Side-chain substitutions in a minibinder directed at Mycoplasma genitalium dihydrofolate reductase

The surface that this binder covers on Mycoplasma genitalium dihydrofolate reductase consists of one face of a helix, a neighboring strand and the adjoining loops. It combines exposed leucine and phenylalanine side chains with several lysines and glutamates, and so offers both nonpolar packing and charge pairing.

Target sequence: MLIAIWAMTQEGLIGNNNTLPWMIKQELAHFKKTTLFQALLMGRKTYESLPKVFEKRTIFLLSKDQNYRFEEKGSEVKVINDFWPLIKSYQANKEKDLFICGGKSVYEQTINECDQLIVSIIKKKYKGDQFLKVDLSKFVLNEVVEFEEFNVNYYRKKQQ

The binder is a helical miniprotein of 88 residues.

Starting sequence: NDWDERELYKILQQLFDVIDKSLDRDKMRKLVREIMRIVRASKSSKAPRLMRILDELLDLIDNSTDSDKVFRKKMQDLANEFFDVAFN

Here is the predicted structure of the unmutated complex.
Amino acid sequence: MLIAIWAMTQEGLIGNNNTLPWMIKQELAHFKKTTLFQALLMGRKTYESLPKVFEKRTIFLLSKDQNYRFEEKGSEVKVINDFWPLIKSYQANKEKDLFICGGKSVYEQTINECDQLIVSIIKKKYKGDQFLKVDLSKFVLNEVVEFEEFNVNYYRKKQQ
Amino acid sequence: NDWDERELYKILQQLFDVIDKSLDRDKMRKLVREIMRIVRASKSSKAPRLMRILDELLDLIDNSTDSDKVFRKKMQDLANEFFDVAFN
Repeated sequence: MLIAIWAMTQEGLIGNNNTLPWMIKQELAHFKKTTLFQALLMGRKTYESLPKVFEKRTIFLLSKDQNYRFEEKGSEVKVINDFWPLIKSYQANKEKDLFICGGKSVYEQTINECDQLIVSIIKKKYKGDQFLKVDLSKFVLNEVVEFEEFNVNYYRKKQQ
Repeated sequence: NDWDERELYKILQQLFDVIDKSLDRDKMRKLVREIMRIVRASKSSKAPRLMRILDELLDLIDNSTDSDKVFRKKMQDLANEFFDVAFN
């Protein structure tokens, strides 16, 4: 299955000056728990923002530079320059999951191909310069899990 | 590690689900004890630290008189500590 995971404010804010506008330890813990043992697709900036120790995942790192030097974090990393063959591979095999972890351009191009969305909604307002606008009309909200500083909304694609 | 990491992760996910939703103390106690059996049987150097966290979880489950909000927060913090030690 294809599963997009991200965090945003109620206004859709996802970033400020190439960093997260917030620091919420429990939201990071949610990301870590959800992605353990999974295959992840991400851009360079998302990869560089991960903790220094980030083990037991398979990371497909999107970069146009095949010689891109990345900091080792303990997970297997596979550098790719085109994510569409990867997306189609995981669409063809419903027994394996790919987690789409950003950035903005990756979400915008791939969200309509996703089977599920896992969206953290940050309760406080923040200032920033990156917003994610996505059309959720093809998805149904299945579950909300409440936390003090955020909620996690679980969406599934509408059947048919 | 000499435990089945995927089995431990699955049980831990069930524990987080109960903590985050119902706070059912009987279910949480059962799940923590199941994790304790896995950790106690292990020869991992992490086992003593993990057992201390599990003992603290059981103590909260059995003895806490905190409000649900405070109790859930304490349980979440300890279970997150367990996760970080076990898988990082």

All structures and effects described here come from comparing computer-predicted interfaces, and none is measured.

The starting binder engages the target through helices 1 and 4. On helix 1, Glu5 and Lys21 form salt bridges with target Lys56 and Glu143, while Arg6, Phe16 and Asp20 rest against target Phe37, Lys33 and Phe147, respectively. Binder Tyr9 hydrogen-bonds to the backbone of target Lys33 and lies over target Leu36 and Phe37. On helix 4, Gln76 and Asn80 hydrogen-bond to target Gln26 and Lys33, Phe83 covers target Lys32, Lys33 and Leu36, and Phe87 meets target Leu36 and Phe37. Each new design is made from, and compared with, the best so far, called the working design.

The first design changes Lys73 to Gln and Glu81 to Asp, and the pair is predicted to be tolerated, with no net gain. Binder Lys73 only grazes target Glu148, and the glutamine is similarly peripheral to target Gln26 and Glu148. Binder Asp81 just reaches target Lys25. Contacts appear elsewhere, including a salt bridge from binder Lys69 to target Glu148, but the starting sequence remains the working design.

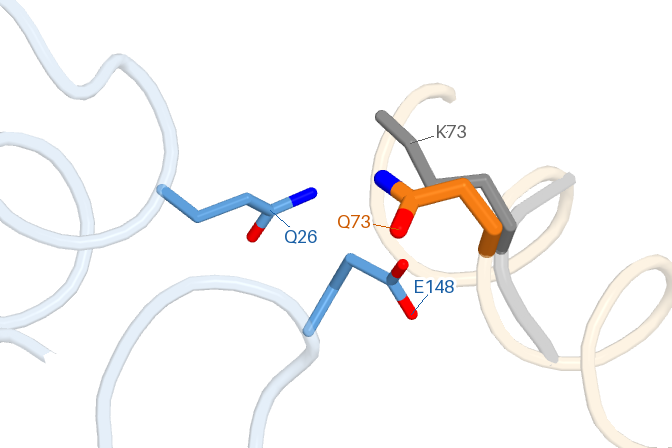
Binder Lys73 to Gln beside target Gln26 and Glu148, with the old side chain in gray, the new one in orange and target residues in blue. Each close-up shows one of several predicted models, with close polar atoms joined by dashes; a bond that most other predictions lack is treated as absent in the text.

Substituting Ser67 to Asp and Asn80 to Phe leaves the ranking about level. Binder position 67 lies in a loop without lasting target contact. At position 80, a hydrogen bond to target Lys33 gives way to ring packing against target Ala29, possibly an even trade. Neither substitution is kept.

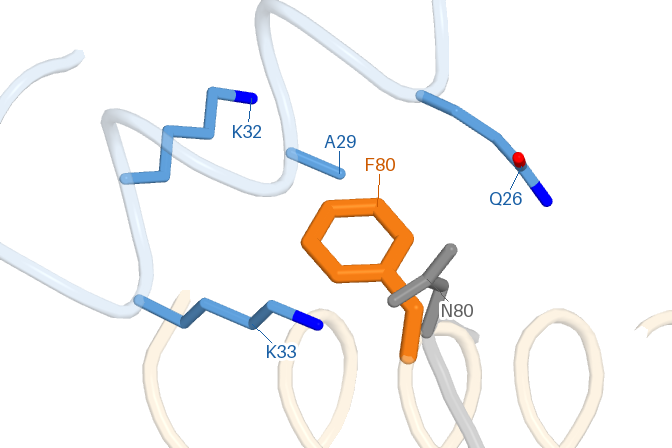
Binder Asn80 to Phe among target Gln26, Ala29, Lys32 and Lys33.

A design combining Lys73 to Gln with Phe87 to Leu scores on a par with the working design and is set aside. The smaller leucine retains target Leu36, gives up target Phe37 and hydrogen-bonds through its backbone to target Lys56. Binder Asn88 gains a hydrogen bond to target Arg57 while binder Asn80 loses its own, so gains and losses may cancel.

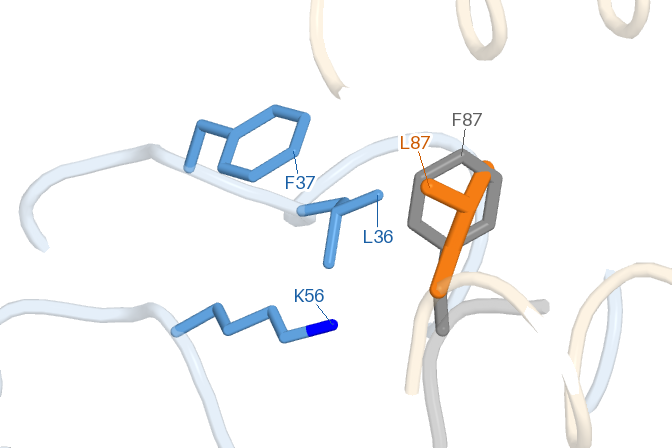
Binder Phe87 to Leu with target Leu36, Phe37 and Lys56.

With Glu34 to Gln and Lys73 to Gln, the binder ranks slightly lower, and the working design stands. Binder position 34, on helix 2, has no stable target contact in either form, and Gln73 merely brushes target Gln26 and Glu148. These contacts do not explain the small decline.

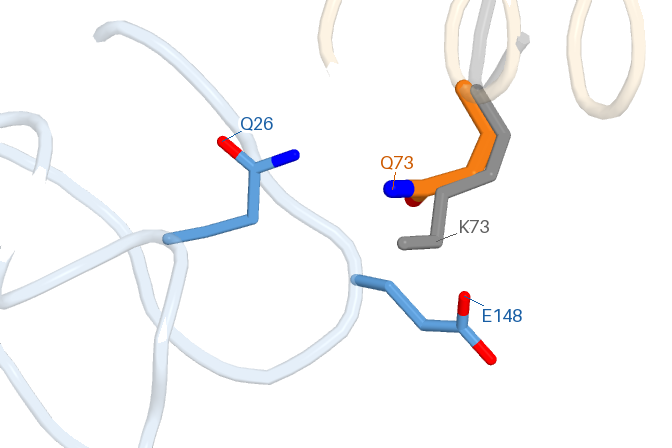
Binder Lys73 to Gln near target Gln26 and Glu148.

Changing Phe16 to Met and Lys21 to Glu is predicted to be severely damaging. The binder can no longer be placed reliably, so only the old contacts can be interpreted. The phenylalanine ring lies along target Lys33, and the lysine pairs with target Glu143. A flexible methionine may cover the former poorly, and a glutamate would be expected to repel the latter, but their effects cannot be separated.

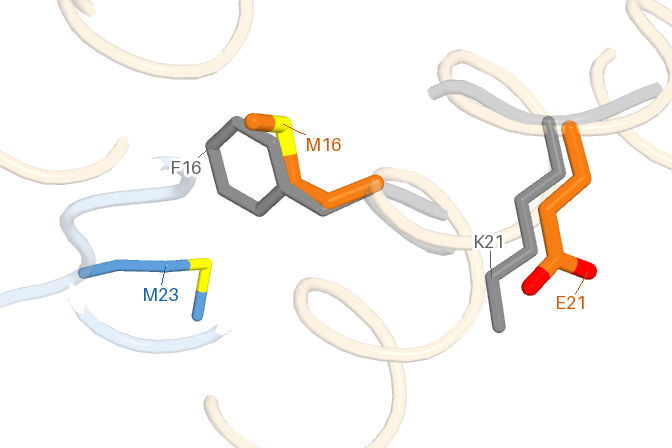
Binder Phe16 to Met and Lys21 to Glu with target Met23, the earlier binder superposed on the new pose.

Tyr9 to His, together with Phe87 to Leu, is computed to be neutral and is not adopted. Histidine, also a ring able to donate a hydrogen bond, reproduces the tyrosine's bond to the backbone of target Lys33 and its contact with target Leu36 and Phe37. Binder Leu87 again exchanges target Phe37 for a backbone hydrogen bond to target Lys56.

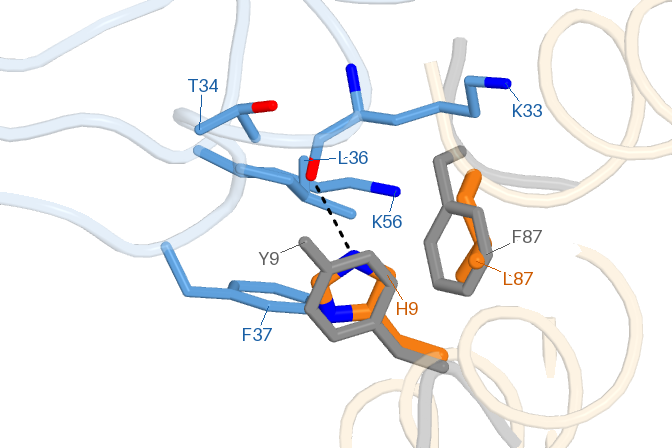
Binder Tyr9 to His and Phe87 to Leu against target Lys33, Thr34, Leu36, Phe37 and Lys56.

The design bearing Arg6 to Asp, Asp20 to Met and Lys73 to Gly scores far below the working design and yields no trustworthy binding mode. Aspartate lacks the long chain that binder Arg6 lays against target Phe37, methionine alters the residue facing target Phe147, and glycine may loosen helix 4. Any of these could contribute.

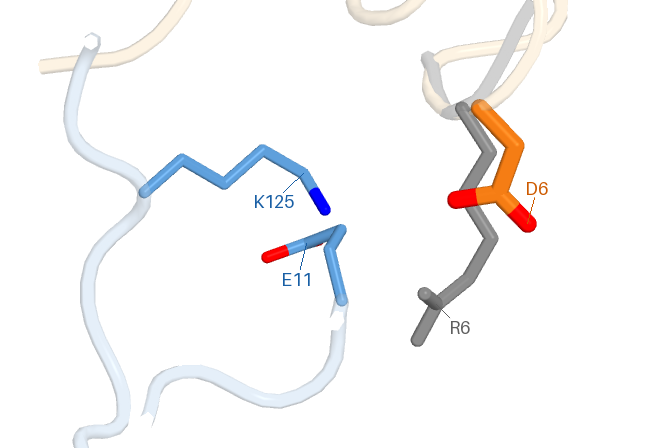
Binder Arg6 to Asp with target Glu11 and Lys125, the earlier binder superposed on the new pose.

Introducing Tyr9 to Leu, Lys21 to Glu and Gln76 to Asn is computed to be strongly unfavorable, and the binder's placement becomes uncertain. A leucine side chain cannot hydrogen-bond to the backbone of target Lys33, and asparagine may fall short of target Gln26. Both designs with Glu21 fare badly, which is consistent with repulsion from target Glu143, although neither isolates it.

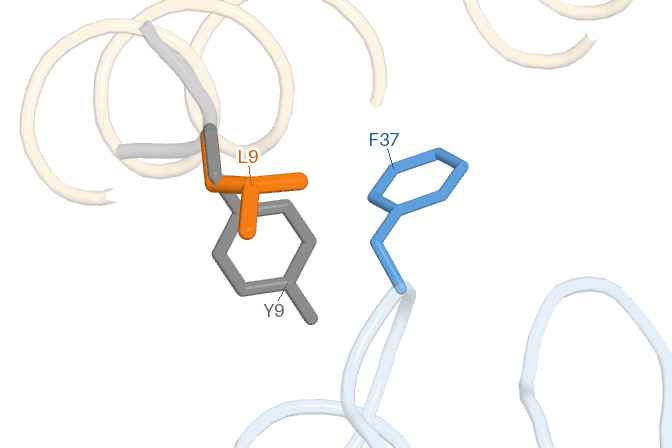
Binder Tyr9 to Leu with target Phe37, the earlier binder superposed on the new pose.

Pairing Asn80 to Phe with Phe87 to Leu outperforms the starting sequence in silico and gives a new working design. Binder Phe80 replaces the hydrogen bond to target Lys33 with packing against target Ala29 and Lys32, whose methyl and methylene groups suit an aromatic ring. Binder Leu87 leaves target Phe37, keeps Leu36 and bonds through its backbone to target Lys56, while binder Asn88 reaches target Arg57. Each substitution is neutral with other partners, so the benefit may depend on the combination.

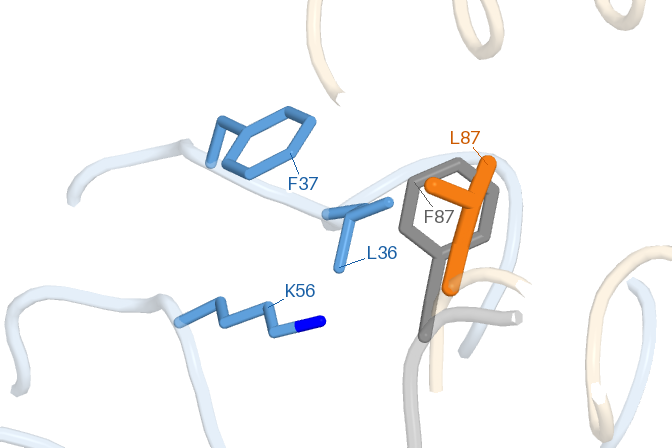
Binder Phe87 to Leu alongside target Leu36, Phe37 and Lys56.

On this background, Asp55 to Asn with Ala79 to Gly is predicted to be advantageous, and both are carried forward. Neither position, on helices 3 and 4 respectively, holds a persistent target contact. However, binder Gln76 gains a hydrogen bond to the backbone of target Glu146, and binder Phe80 extends to target Gln26 and His30. One possibility is that removing the methyl group next to Phe80 lets helix 4 settle differently on the target.

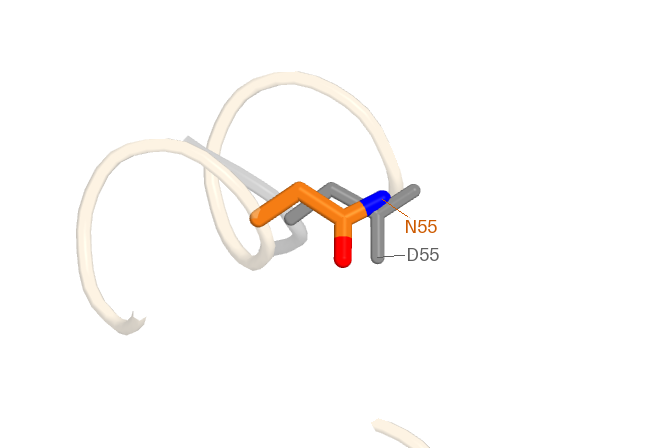
Binder Asp55 to Asn, with no target residue near enough to be drawn.

Reverting Asn55 to Asp and Leu87 to Phe makes little difference to the ranking, so the working design is unchanged. Binder Phe87 recovers target Phe37, but the hydrogen bonds to target Lys56 and Arg57 disappear, and position 55 stays out of contact. Unless the reversions offset each other, this suggests that Gly79 and Phe80 matter more to the preceding gains.

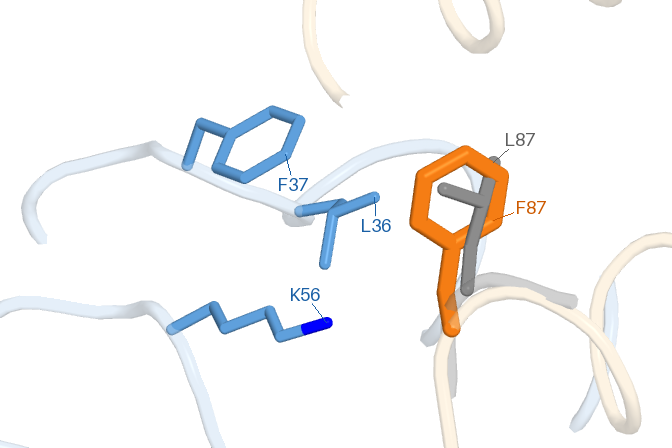
Binder Leu87 to Phe with target Leu36, Phe37 and Lys56.

The substitutions Val70 to Ala and Gln76 to Asn produce a design that ranks far lower. Binder position 70 makes no regular contact, whereas Gln76 bonds to the backbone of target Glu146 and leans on target Phe147. Asparagine, one methylene shorter, only skims the surface, and the working design's salt bridge from Lys73 to target Glu148 also goes. Lost reach is a likely cause, though an effect of Ala70 within the binder is not excluded.

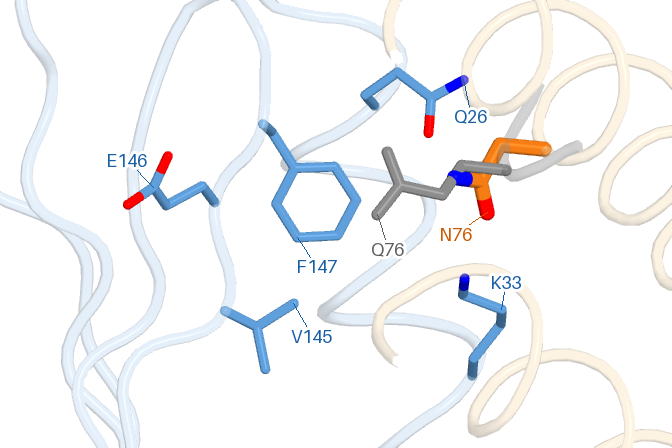
Binder Gln76 to Asn amid target Gln26, Lys33, Val145, Glu146 and Phe147.

A binder with Asp20 to Tyr and Phe80 to Asn underperforms in silico. Its Tyr20 keeps the contact that aspartate now makes with target Val145, adding target Phe147 and a hydrogen bond to target Lys33. Its Asn80 hydrogen-bonds to target Gln26 and Lys33 and touches Ala29, but replaces a ring that spans target Gln26, Ala29, His30, Lys33 and Phe147. The added polar bonds apparently do not compensate for that broad packing, although the tyrosine may have its own cost.

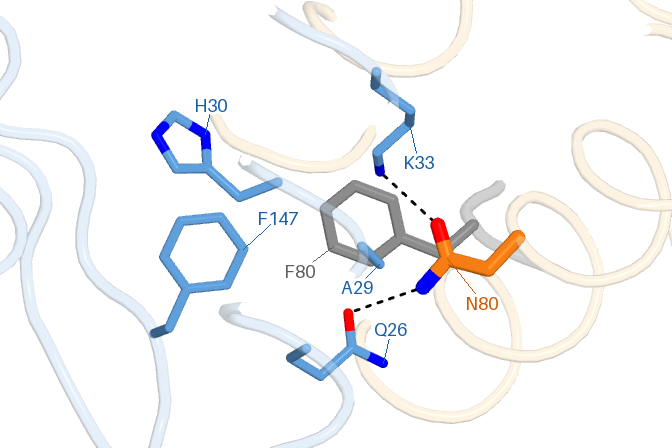
Binder Phe80 to Asn among target Gln26, Ala29, His30, Lys33 and Phe147.

Arg6 to Tyr and Asp77 to Tyr are together predicted to be highly damaging. Binder Tyr6 still lies against target Phe37, but Tyr77 loses the aspartate's hydrogen bond to target Gln26. Binder Lys73, Leu87 and Asn88 also lose interactions with target Glu148, Leu36 and Arg57, which suggests that the new rings disturb the seating of helix 4.

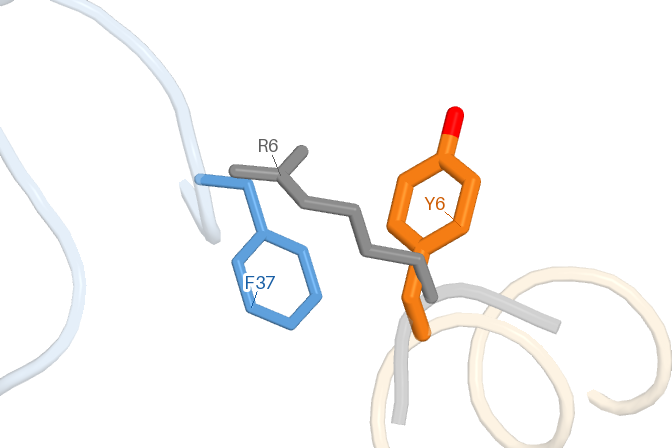
Binder Arg6 to Tyr beside target Phe37.

The combination of Lys30 to Asp, Arg33 to Glu and Lys73 to Gln scores slightly above the working design and replaces it. Binder positions 30 and 33, on helix 2, do not engage the target, and Gln73 stays against target Glu148 without the salt bridge. The contacts do not account for the gain. A more negative binder might complement the basic residues of the site, but this is conjecture.

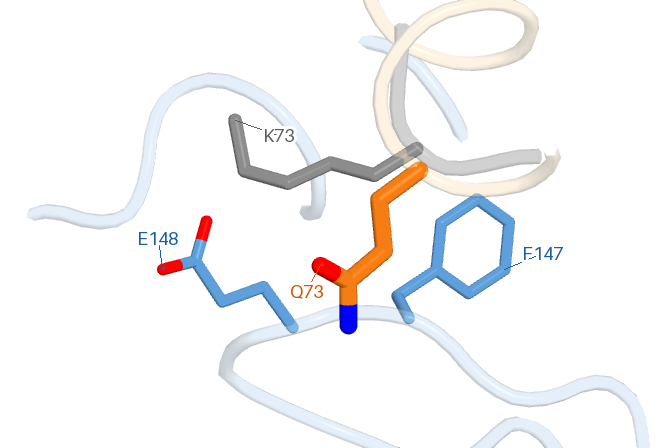
Binder Lys73 to Gln next to target Phe147 and Glu148.

When Asp20 to Asn, Lys27 to Arg and Ser67 to Asp are applied, the design ranks much lower and has no dependable docked arrangement. Of these binder positions, only Asp20 contacts the target in the working design, at target Val145. Loss of its charge is a plausible cause, though that contact hardly explains so large a decline.

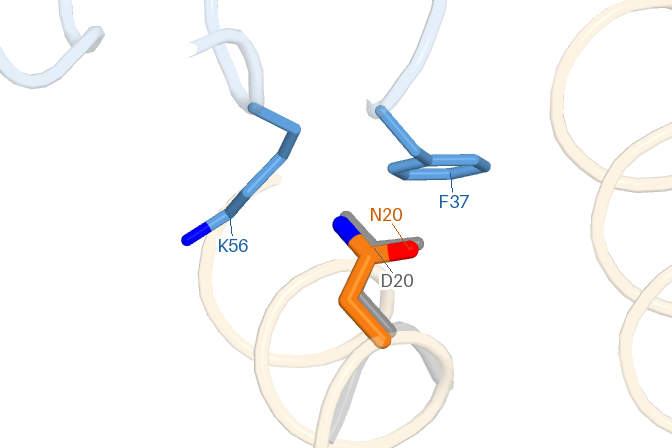
Binder Asp20 to Asn with target Phe37 and Lys56, the earlier binder superposed on the new pose.

Lys10 to Arg with Glu81 to Asp is predicted to be tolerated but brings no advantage, and is not retained. Both substitutions conserve charge at positions with no firm contact, and binder Asp81 only approaches target Lys25. New hydrogen bonds from binder Gln13 to target Lys33 and from binder Gln73 to the backbone of target Glu148 leave the ranking unmoved.

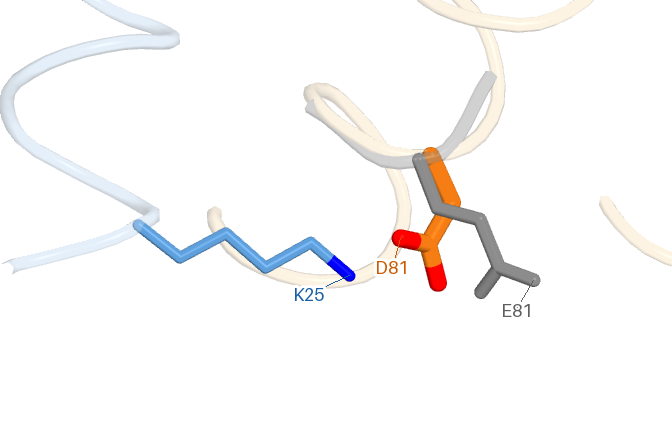
Binder Glu81 to Asp near target Lys25.

The best design overall carries Lys30 to Asp, Arg33 to Glu, Asp55 to Asn, Lys73 to Gln, Ala79 to Gly, Asn80 to Phe and Phe87 to Leu. It ranks far higher than the start, and its interface is predicted with confidence.

Final sequence: NDWDERELYKILQQLFDVIDKSLDRDKMRDLVEEIMRIVRASKSSKAPRLMRILNELLDLIDNSTDSDKVFRQKMQDLGFEFFDVALN

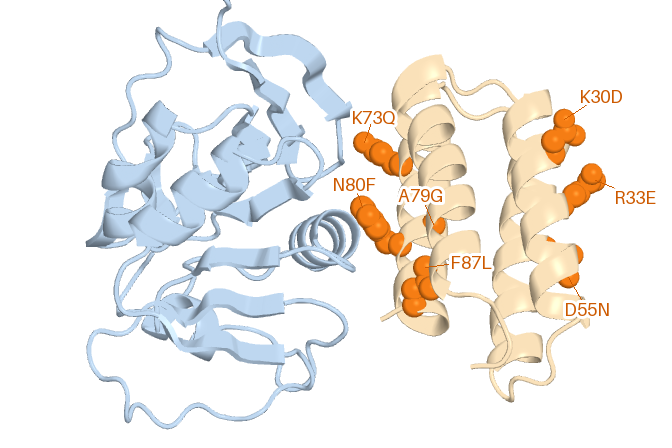
The whole final complex, with the target in pale blue, the binder in pale orange and side chains that differ from the start as orange spheres.

Against this target, the predictions favor a nonpolar center bordered by polar groups of suitable reach. On binder helix 4, this means an aromatic ring at position 80 spanning the target helix and target Phe147, probably helped by Gly79, and a glutamine at 76 long enough to reach the backbone of target Glu146. Binder Phe83, never varied, covers target Lys32, Lys33 and Leu36, and position 87 accepts leucine or phenylalanine. Binder Asp77, Asp84 and Asn88 supply polar partners for target Gln26, Lys32 and Arg57.

On binder helix 1, the favored pattern is a hydrogen-bonding ring at position 9, either tyrosine or histidine, with Arg6, Phe16 and Asp20 retained and with Glu5 and Lys21 opposite target Lys56 and Glu143. The predictions argue against reversing the charge at binder position 21, shortening Gln76, returning position 80 to asparagine, or replacing Arg6, Phe16, Asp20 or Asp77. Each of these cautions rests on designs with several simultaneous substitutions, so the contribution of any single residue remains an inference.